Side-chain replacements in a minibinder against OmpR

The starting design is a 93-residue minibinder that rests its first and third helices against the transcriptional regulatory protein OmpR from Chitinibacteraceae, possibly a single domain of it. All structures and binding effects described here are computed, and none is measured in a laboratory.

Target sequence: MSTELSILYVEDNAMLRATLLEYLEETGHQVVAVATAEDALVELDRQRFHILLTDVSLPGKSGIELGRETYARFPETRIILATGFDLANDQSKINIPGATLLPKPFDLDRVDDALAEIAASLS

Starting design: EERRERRRKKLERLKRILKKIEKRIIRYRRKIRRRRRRRRNKHNNDGDEDEFEELFEEGGEPDGDFSPNDEKNFKEVIELYLQITSQYYSTLQ

Backbone model:
Amino acid sequence: MSTELSILYVEDNAMLRATLLEYLEETGHQVVAVATAEDALVELDRQRFHILLTDVSLPGKSGIELGRETYARFPETRIILATGFDLANDQSKINIPGATLLPKPFDLDRVDDALAEIAASLS
Amino acid sequence: EERRERRRKKLERLKRILKKIEKRIIRYRRKIRRRRRRRRNKHNNDGDEDEFEELFEEGGEPDGDFSPNDEKNFKEVIELYLQITSQYYSTLQ
């Protein structure tokens, strides 16, 4: 029996956002999907999430800035940054302890593995 | 036997997501063709060699509408589609 996770997904590309939202829901998770970091912060004030999954490249506040604020204010929320390949080489500059980096375009096996690892840590 | 069942379930999931992405790609391409047809019909001039550049004009709404970055957003969808297609065929092996 897989553990149901509560995921806040942040992606400004509406087609990608709808696609991954559907995928995550089909794999048994509760997902709130928003387009901006600002909307994500509103949701973080309303409810708790196991995971923040955010694109780094967002209009306005970046996904890295969102991740840092989430780490500071909601330390139990695990953070996954969806990023281009080059940013993975600068992980020390991200300064979000425990954050997972996933390259885009998404490898769904790596997405599933990251979620499973977090689920295992919660039980 | 459980490996065979896990592989089968994975293939089914990948096929479902691929179909959803394909449907979005088809909707986008139909919107581009309709915009080209409408612009050509309103234009007095003959077809311009730059007609394909009109496909990159911004505009639209979420979920099948055009946004200011529709070309960039569509390219990201194509990249995801190719990645998942690769995963599908790798899983068939």
């Amino acid at each position: 029996m897989s553990t149901e996770l509560s995921i806040l997904y942040v992606e400004d590309n509406a087609m990608l956002r709808a696609t991954l939202l559907e995928y995550l829901e089909e794999t048994g998770h509760q997902v709130v999907a928003v387009a901006t970091a600002e909307d994500a912060l509103v949701e973080l004030d309303r409810q708790r999430f196991h995971i923040l999954l955010t694109d780094v490249s967002l209009p306005g506040k970046s996904g890295i800035e969102l991740g840092r604020e989430t780490y500071a204010r909601f330390p139990e929320t695990r953070i996954i940054l969806a990023t281009g390949f080059d940013l993975a080489n600068d992980q020390s500059k991200i300064n979000i302890p425990g954050a997972t980096l996933l390259p885009k375009p998404f490898d769904l096996d790596r997405v599933d593995d990251a979620l499973a690892e977090i689920a295992a840590s919660l039980s | 036997e459980e490996r065979r069942e896990r592989r089968r379930k994975k293939l089914e999931r990948l096929k479902r997501i691929l179909k959803k992405i394909e449907k979005r790609i088809i909707r986008y391409r139909r919107k581009i063709r309709r915009r080209r047809r409408r612009r050509r019909n309103k234009h007095n001039n003959d077809g311009d060699e730059d007609e394909f550049e009109e496909l990159f004009e911004e505009g639209g709404e979420p979920d099948g509408d055009f946004s200011p970055n529709d070309e960039k957003n569509f390219k990201e969808v194509i990249e995801l589609y190719l990645q998942i297609t690769s995963q599908y065929y790798s899983t068939l092996q």

Helix 1 of the binder lies along the target helix running from M15 to T27, where its lysines and arginines meet the acidic E22 and E26; it also reaches the target's D109 and D112. Helix 3 covers the target's N13, M15 and L16 and the stretch from P105 to L108. Each mutant is compared with the template, the best design up to that point.

1. Q87E makes predicted binding much weaker. In helix 3, the binder's Q87 lies against the target's D107 and L108, hydrogen bonding to D107 and to the L108 backbone. Glutamate holds no lasting contact, and the binder moves, losing the salt bridge from its K10 to the target's D109. Trading an amide for a negative charge beside an aspartate may destabilize this template's placement.

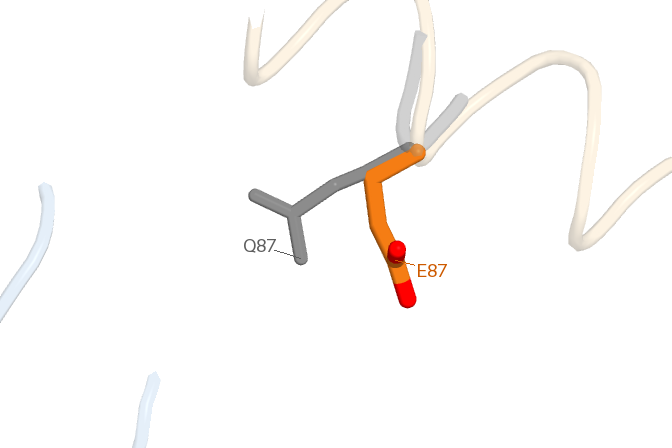
Q87E with the old binder overlaid on the new pose, the old side chain gray and the new one orange; target residues, blue in these close-ups, are too distant to appear here. In every panel, a dashed line is a polar contact in that particular model; some don't hold up in repeat predictions, and the text doesn't count them.

2. R16K leaves predicted affinity essentially unchanged. The binder's R16, in helix 1, forms a salt bridge with the target's E26, which the shorter lysine only grazes. That bridge appears to contribute little.

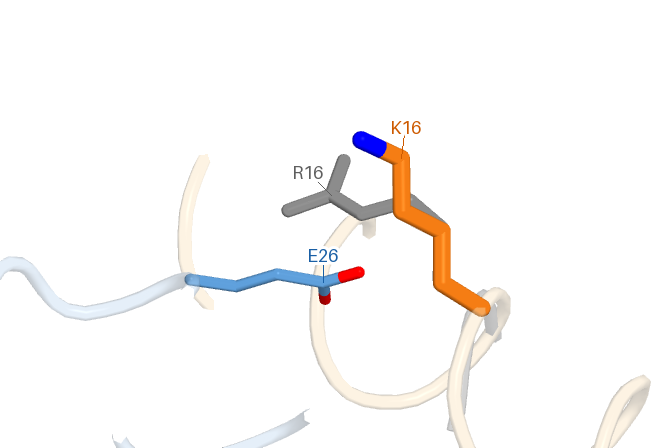
R16K beside the target's E26.

3. With Q87W, predicted affinity falls. Tryptophan lies against the target's Y23, L108 and D109, but gives up the glutamine's hydrogen bonds to D107 and the L108 backbone, and the binder settles differently. The added nonpolar surface apparently does not repay the lost polar anchoring.

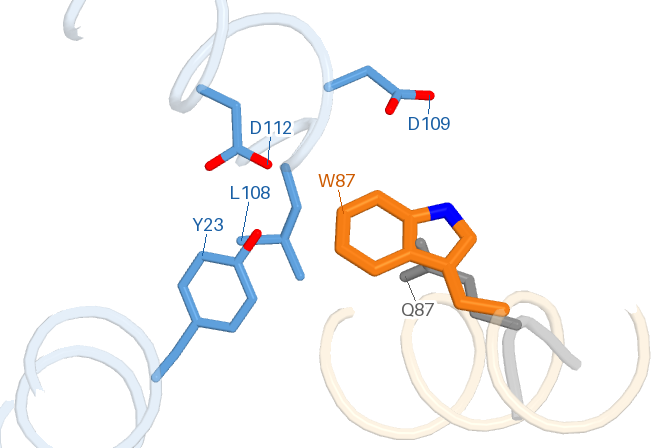
Q87W with the target's Y23, L108, D109 and D112, the old binder overlaid on the new pose.

4. E76D weakens predicted binding. The binder's E76, in helix 3, hydrogen bonds to the target's N13 and touches L16, while sitting near the similarly charged E11. Aspartate keeps only the L16 contact. Being one carbon shorter, it probably cannot reach N13, and escaping E11 does not compensate.

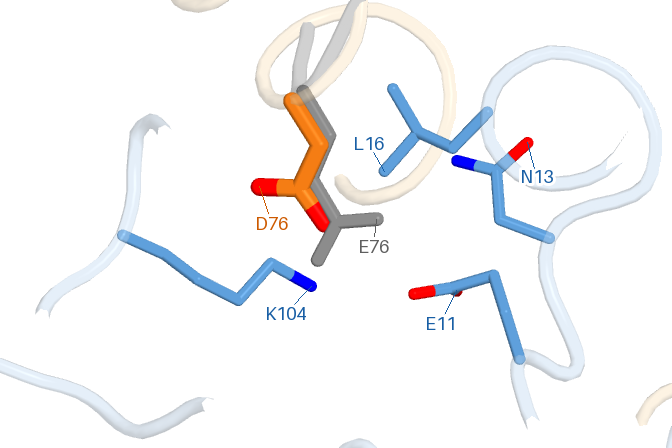
E76D among the target's E11, N13, L16 and K104.

5. Predicted affinity falls sharply with R13W. In helix 1, the binder's R13 rests on the target's Y23, hydrogen bonds to it and forms a salt bridge with D112. Tryptophan touches Y23, E26 and L108 but makes neither polar interaction. A long, flexible cation seems to suit this partly acidic surface better than a rigid ring.

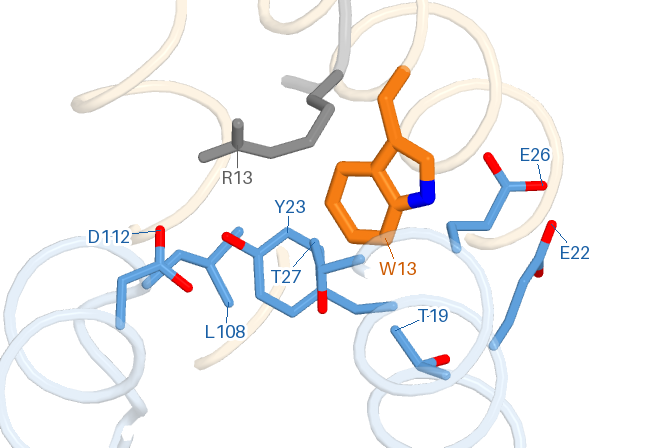
R13W with nearby target residues, including Y23, E26, L108 and D112.

6. K10R has no appreciable effect on predicted binding. The binder's K10, in helix 1, pairs with the target's D109, whereas arginine finds no stable partner and the binder repositions. Either the salt bridge is dispensable or new contacts, such as the binder's I17 against the target's E26, offset its loss.

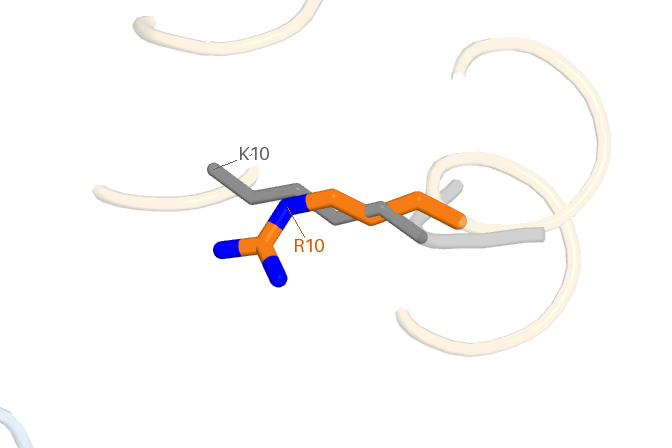
K10R with the old binder overlaid on the new pose and no target residue near enough to show.

7. For R13Y, predicted binding is far weaker. Tyrosine loses the arginine's interactions with the target's Y23 and D112 and merely brushes E26. As with tryptophan, a neutral ring appears to be a poor substitute here.

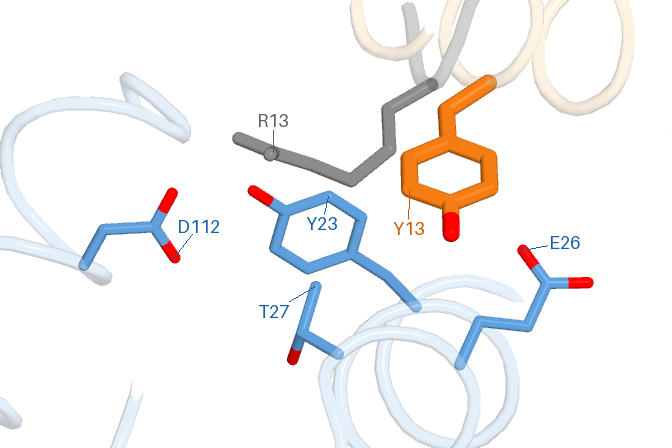
R13Y near the target's Y23, E26, T27 and D112.

8. With L80F, predicted affinity rises. The binder's L80, in the middle of the helix 3 contact face, touches the target's L16 and F106. Phenylalanine keeps both and extends to T19 and L108, so the larger ring probably fills this mostly hydrophobic patch more completely. This mutant becomes the template.

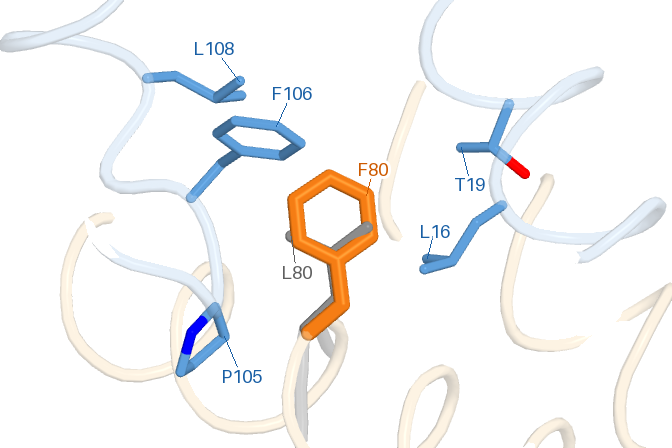
L80F among the target's L16, T19, P105, F106 and L108.

9. R13Y, now on the L80F template, weakens predicted binding. Here the arginine lies against the target's Y23 and T27, while tyrosine again only skims E26. The binder's E76 and V77 also lose touch with the target's L16. Since this template lacks the D112 salt bridge, the arginine's fit against Y23 probably matters in its own right.

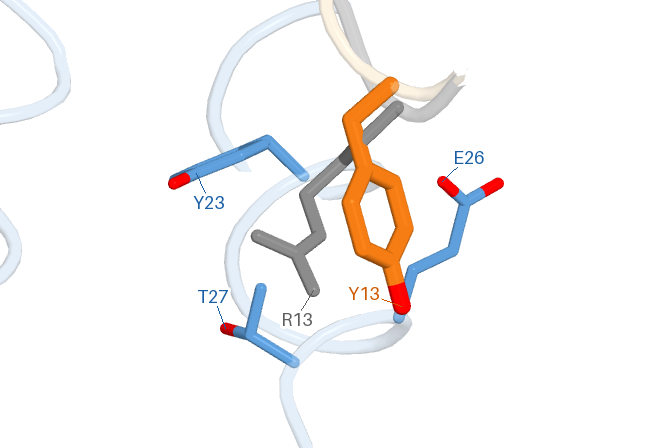
R13Y beside the target's Y23, E26 and T27.

10. Predicted affinity holds level with K20R. The binder's K20, in helix 1, forms salt bridges with the target's E22 and E26. Arginine retains them, though it no longer nestles against E22, so either cation seems adequate.

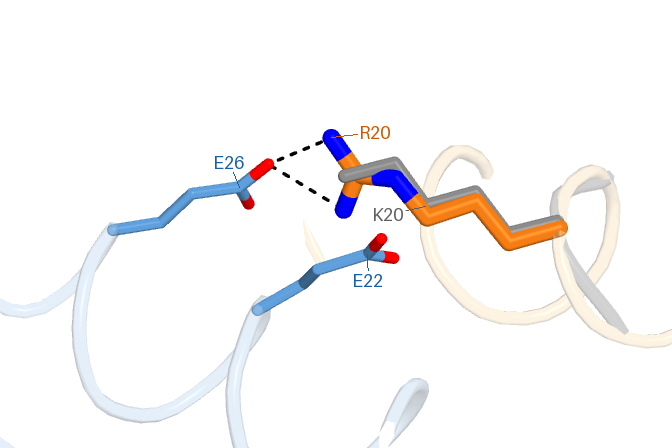
K20R facing the target's E22 and E26.

11. E79R lowers predicted affinity. The binder's E79, in helix 3, rests against the target's P105. Arginine keeps that contact and adds a hydrogen bond to the target's F106 backbone. Elsewhere, however, the binder loses the bridges from K10 to the target's D109 and from K20 to E22, and the backbone hydrogen bond between its N73 and the target's N13. These losses may outweigh the local gain.

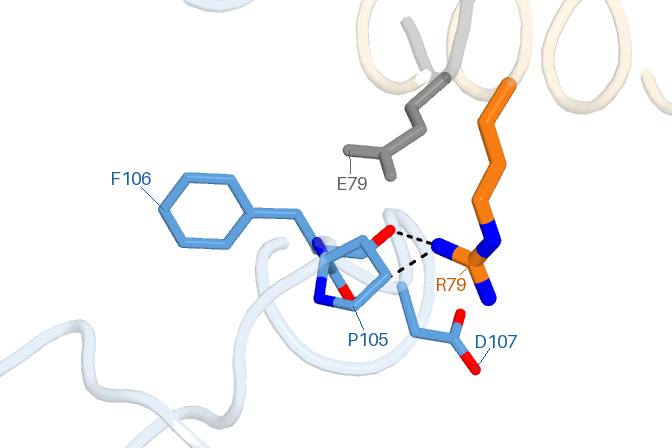
E79R with the target's P105, F106 and D107, the old binder overlaid on the new pose.

12. Predicted binding is stronger with R24F. The binder's R24, in helix 1, touches the target's M15 and A18, hydrogen bonds to T19 and pairs with E22. Phenylalanine contacts only M15. The binder's I21 now joins it there and its K72 gains a salt bridge to the target's D12, although I17 leaves the target's Y23 and K20 loses its bridge to E26. A nonpolar cover over the methionine is plausibly worth more than the polar contacts surrendered. The template now carries L80F+R24F.

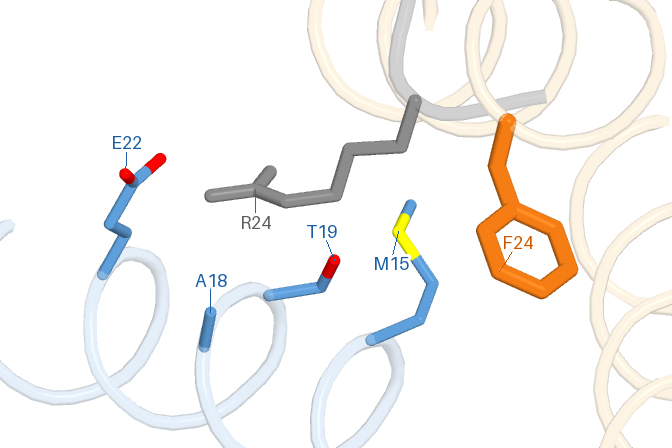
R24F with the target's M15, A18, T19 and E22.

13. Q87E on the L80F+R24F template leaves predicted affinity about where it was. Glutamate loses the hydrogen bond to the target's D107 and brings a negative charge next to it, yet stays in contact and keeps the bond to the L108 backbone. The contrast with mutant 1 suggests that this template holds its position better, and that the backbone bond matters more than the bond to D107.

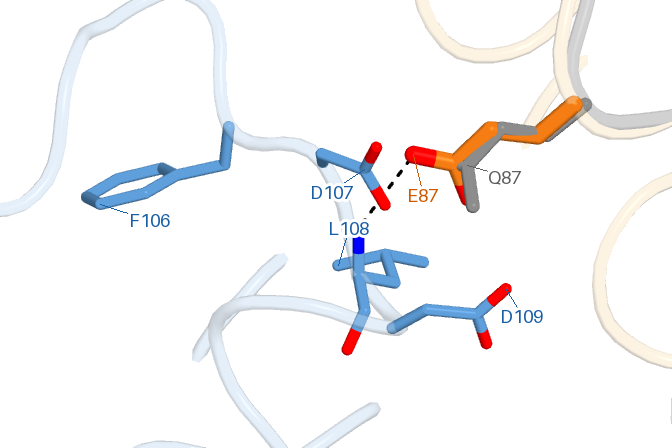
Q87E alongside the target's F106, D107, L108 and D109.

14. E76Q makes little difference to predicted binding. Glutamine preserves the hydrogen bond to the target's N13 and removes a negative charge near the target's E11 and D55. Taken with E76D, this suggests that reaching N13 counts for more than charge.

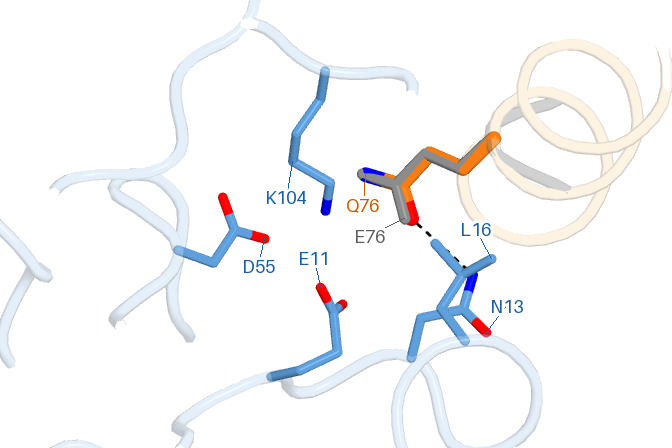
E76Q among the target's E11, N13, L16, D55 and K104.

15. With G60P, predicted affinity stays much the same. Position 60 is in a binder loop, and neither residue makes sustained contact with the target. Any stiffening by proline brings no evident benefit.

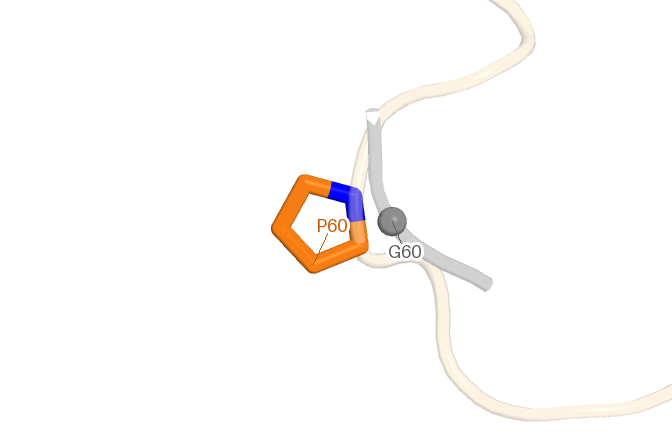
G60P, with no target residue within drawing range.

16. K10R on the current template gives comparable predicted binding. This time arginine keeps the lysine's salt bridge to the target's D109, and the binder's Q87 gains a hydrogen bond to the same aspartate. The two cations appear interchangeable here.

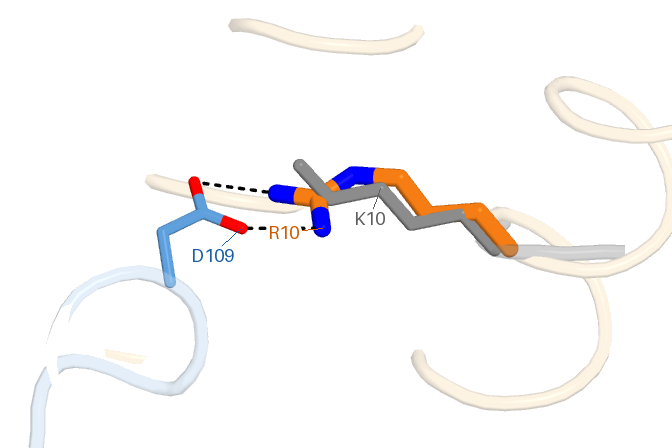
K10R next to the target's D109.

17. Predicted binding is weaker for E76Y. Tyrosine loses the hydrogen bond to the target's N13 and finds no other regular partner. The binder's neighboring K72 and N73 also lose their bonds to the target's D12 and N13, respectively. The ring is probably too bulky to sit against this polar loop.

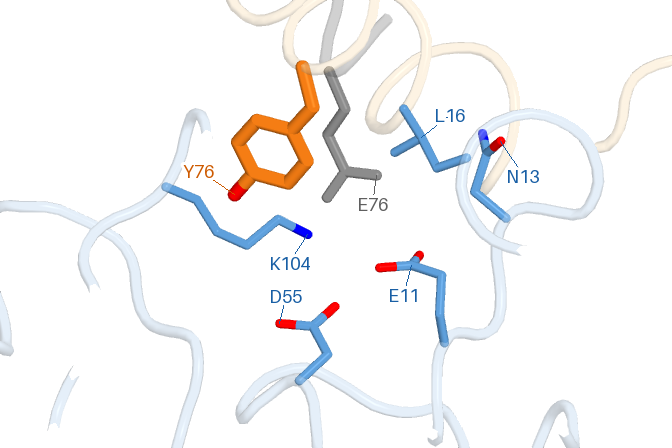
E76Y near the target's E11, N13, L16, D55 and K104.

18. Q83T scarcely alters predicted affinity. The binder's Q83, in helix 3, lies along the target's P105, F106 and D107. Threonine gives up only P105, while the binder's Q87 switches its hydrogen bond from the target's D107 to D109. A smaller polar side chain seems sufficient.

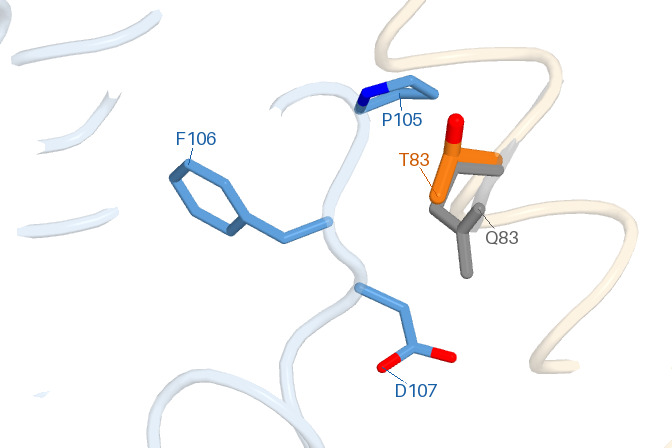
Q83T against the target's P105, F106 and D107.

19. Under Q83Y, predicted affinity falls. Tyrosine touches the same target residues as glutamine, so its own contacts do not explain the result. Its bulk may disturb the seating of helix 3, since the binder's E79 leaves the target's P105 and its K72 loses the bridge to D12.

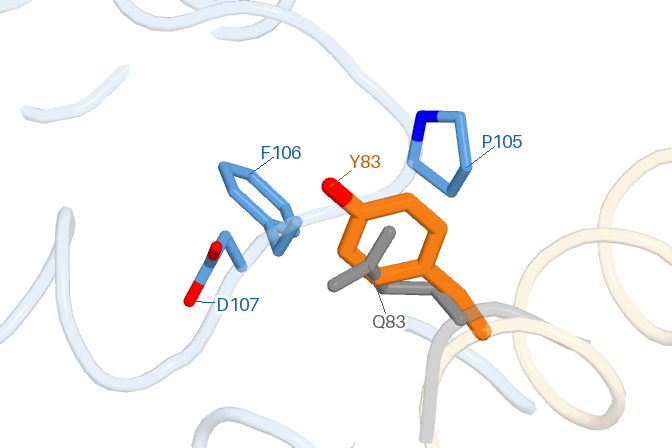
Q83Y against the target's P105, F106 and D107.

The best design overall is L80F+R24F, with stronger predicted binding than the starting design and a confidently modelled interface.

Final design: EERRERRRKKLERLKRILKKIEKFIIRYRRKIRRRRRRRRNKHNNDGDEDEFEELFEEGGEPDGDFSPNDEKNFKEVIEFYLQITSQYYSTLQ

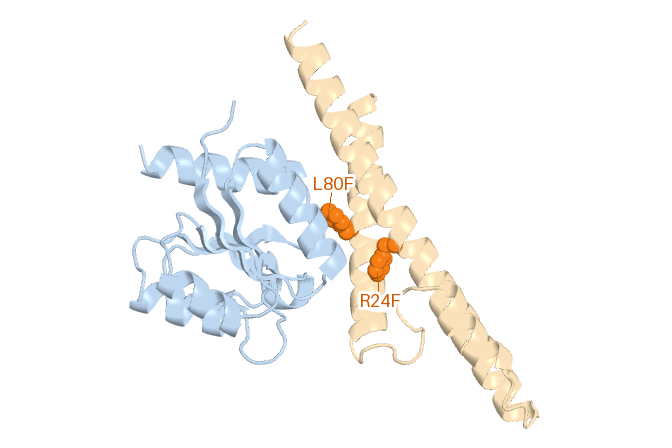
The whole final complex, with the target pale blue, the binder pale orange and the side chains that differ from the start as orange spheres.

Against this target, the predictions favor a hydrophobic center with polar anchors around it. Phenylalanine suits binder position 80, over the target's L16, T19 and P105 in the final model, and position 24, over M15. The binder's I17, I21, V77 and I84 complete this nonpolar surface, though their individual contributions are untested.

Around that center, the predictions favor arginine at binder position 13 against the target's Y23, and glutamate or glutamine at 76, long enough to hydrogen bond to the target's N13. Glutamine at 87 anchors to the target's L108 backbone and is a safer choice than glutamate, whose effect depends on the template. Position 83 accepts glutamine or threonine, and positions 10, 16 and 20, facing target acids, accept lysine or arginine. The replacements to avoid are the aromatic ones tried at 13, 76, 83 and 87, aspartate at 76 and arginine at 79. Rings are predicted to help where they cover the target's hydrophobic side chains, and to hurt where they displace a well-fitted polar residue at the edge.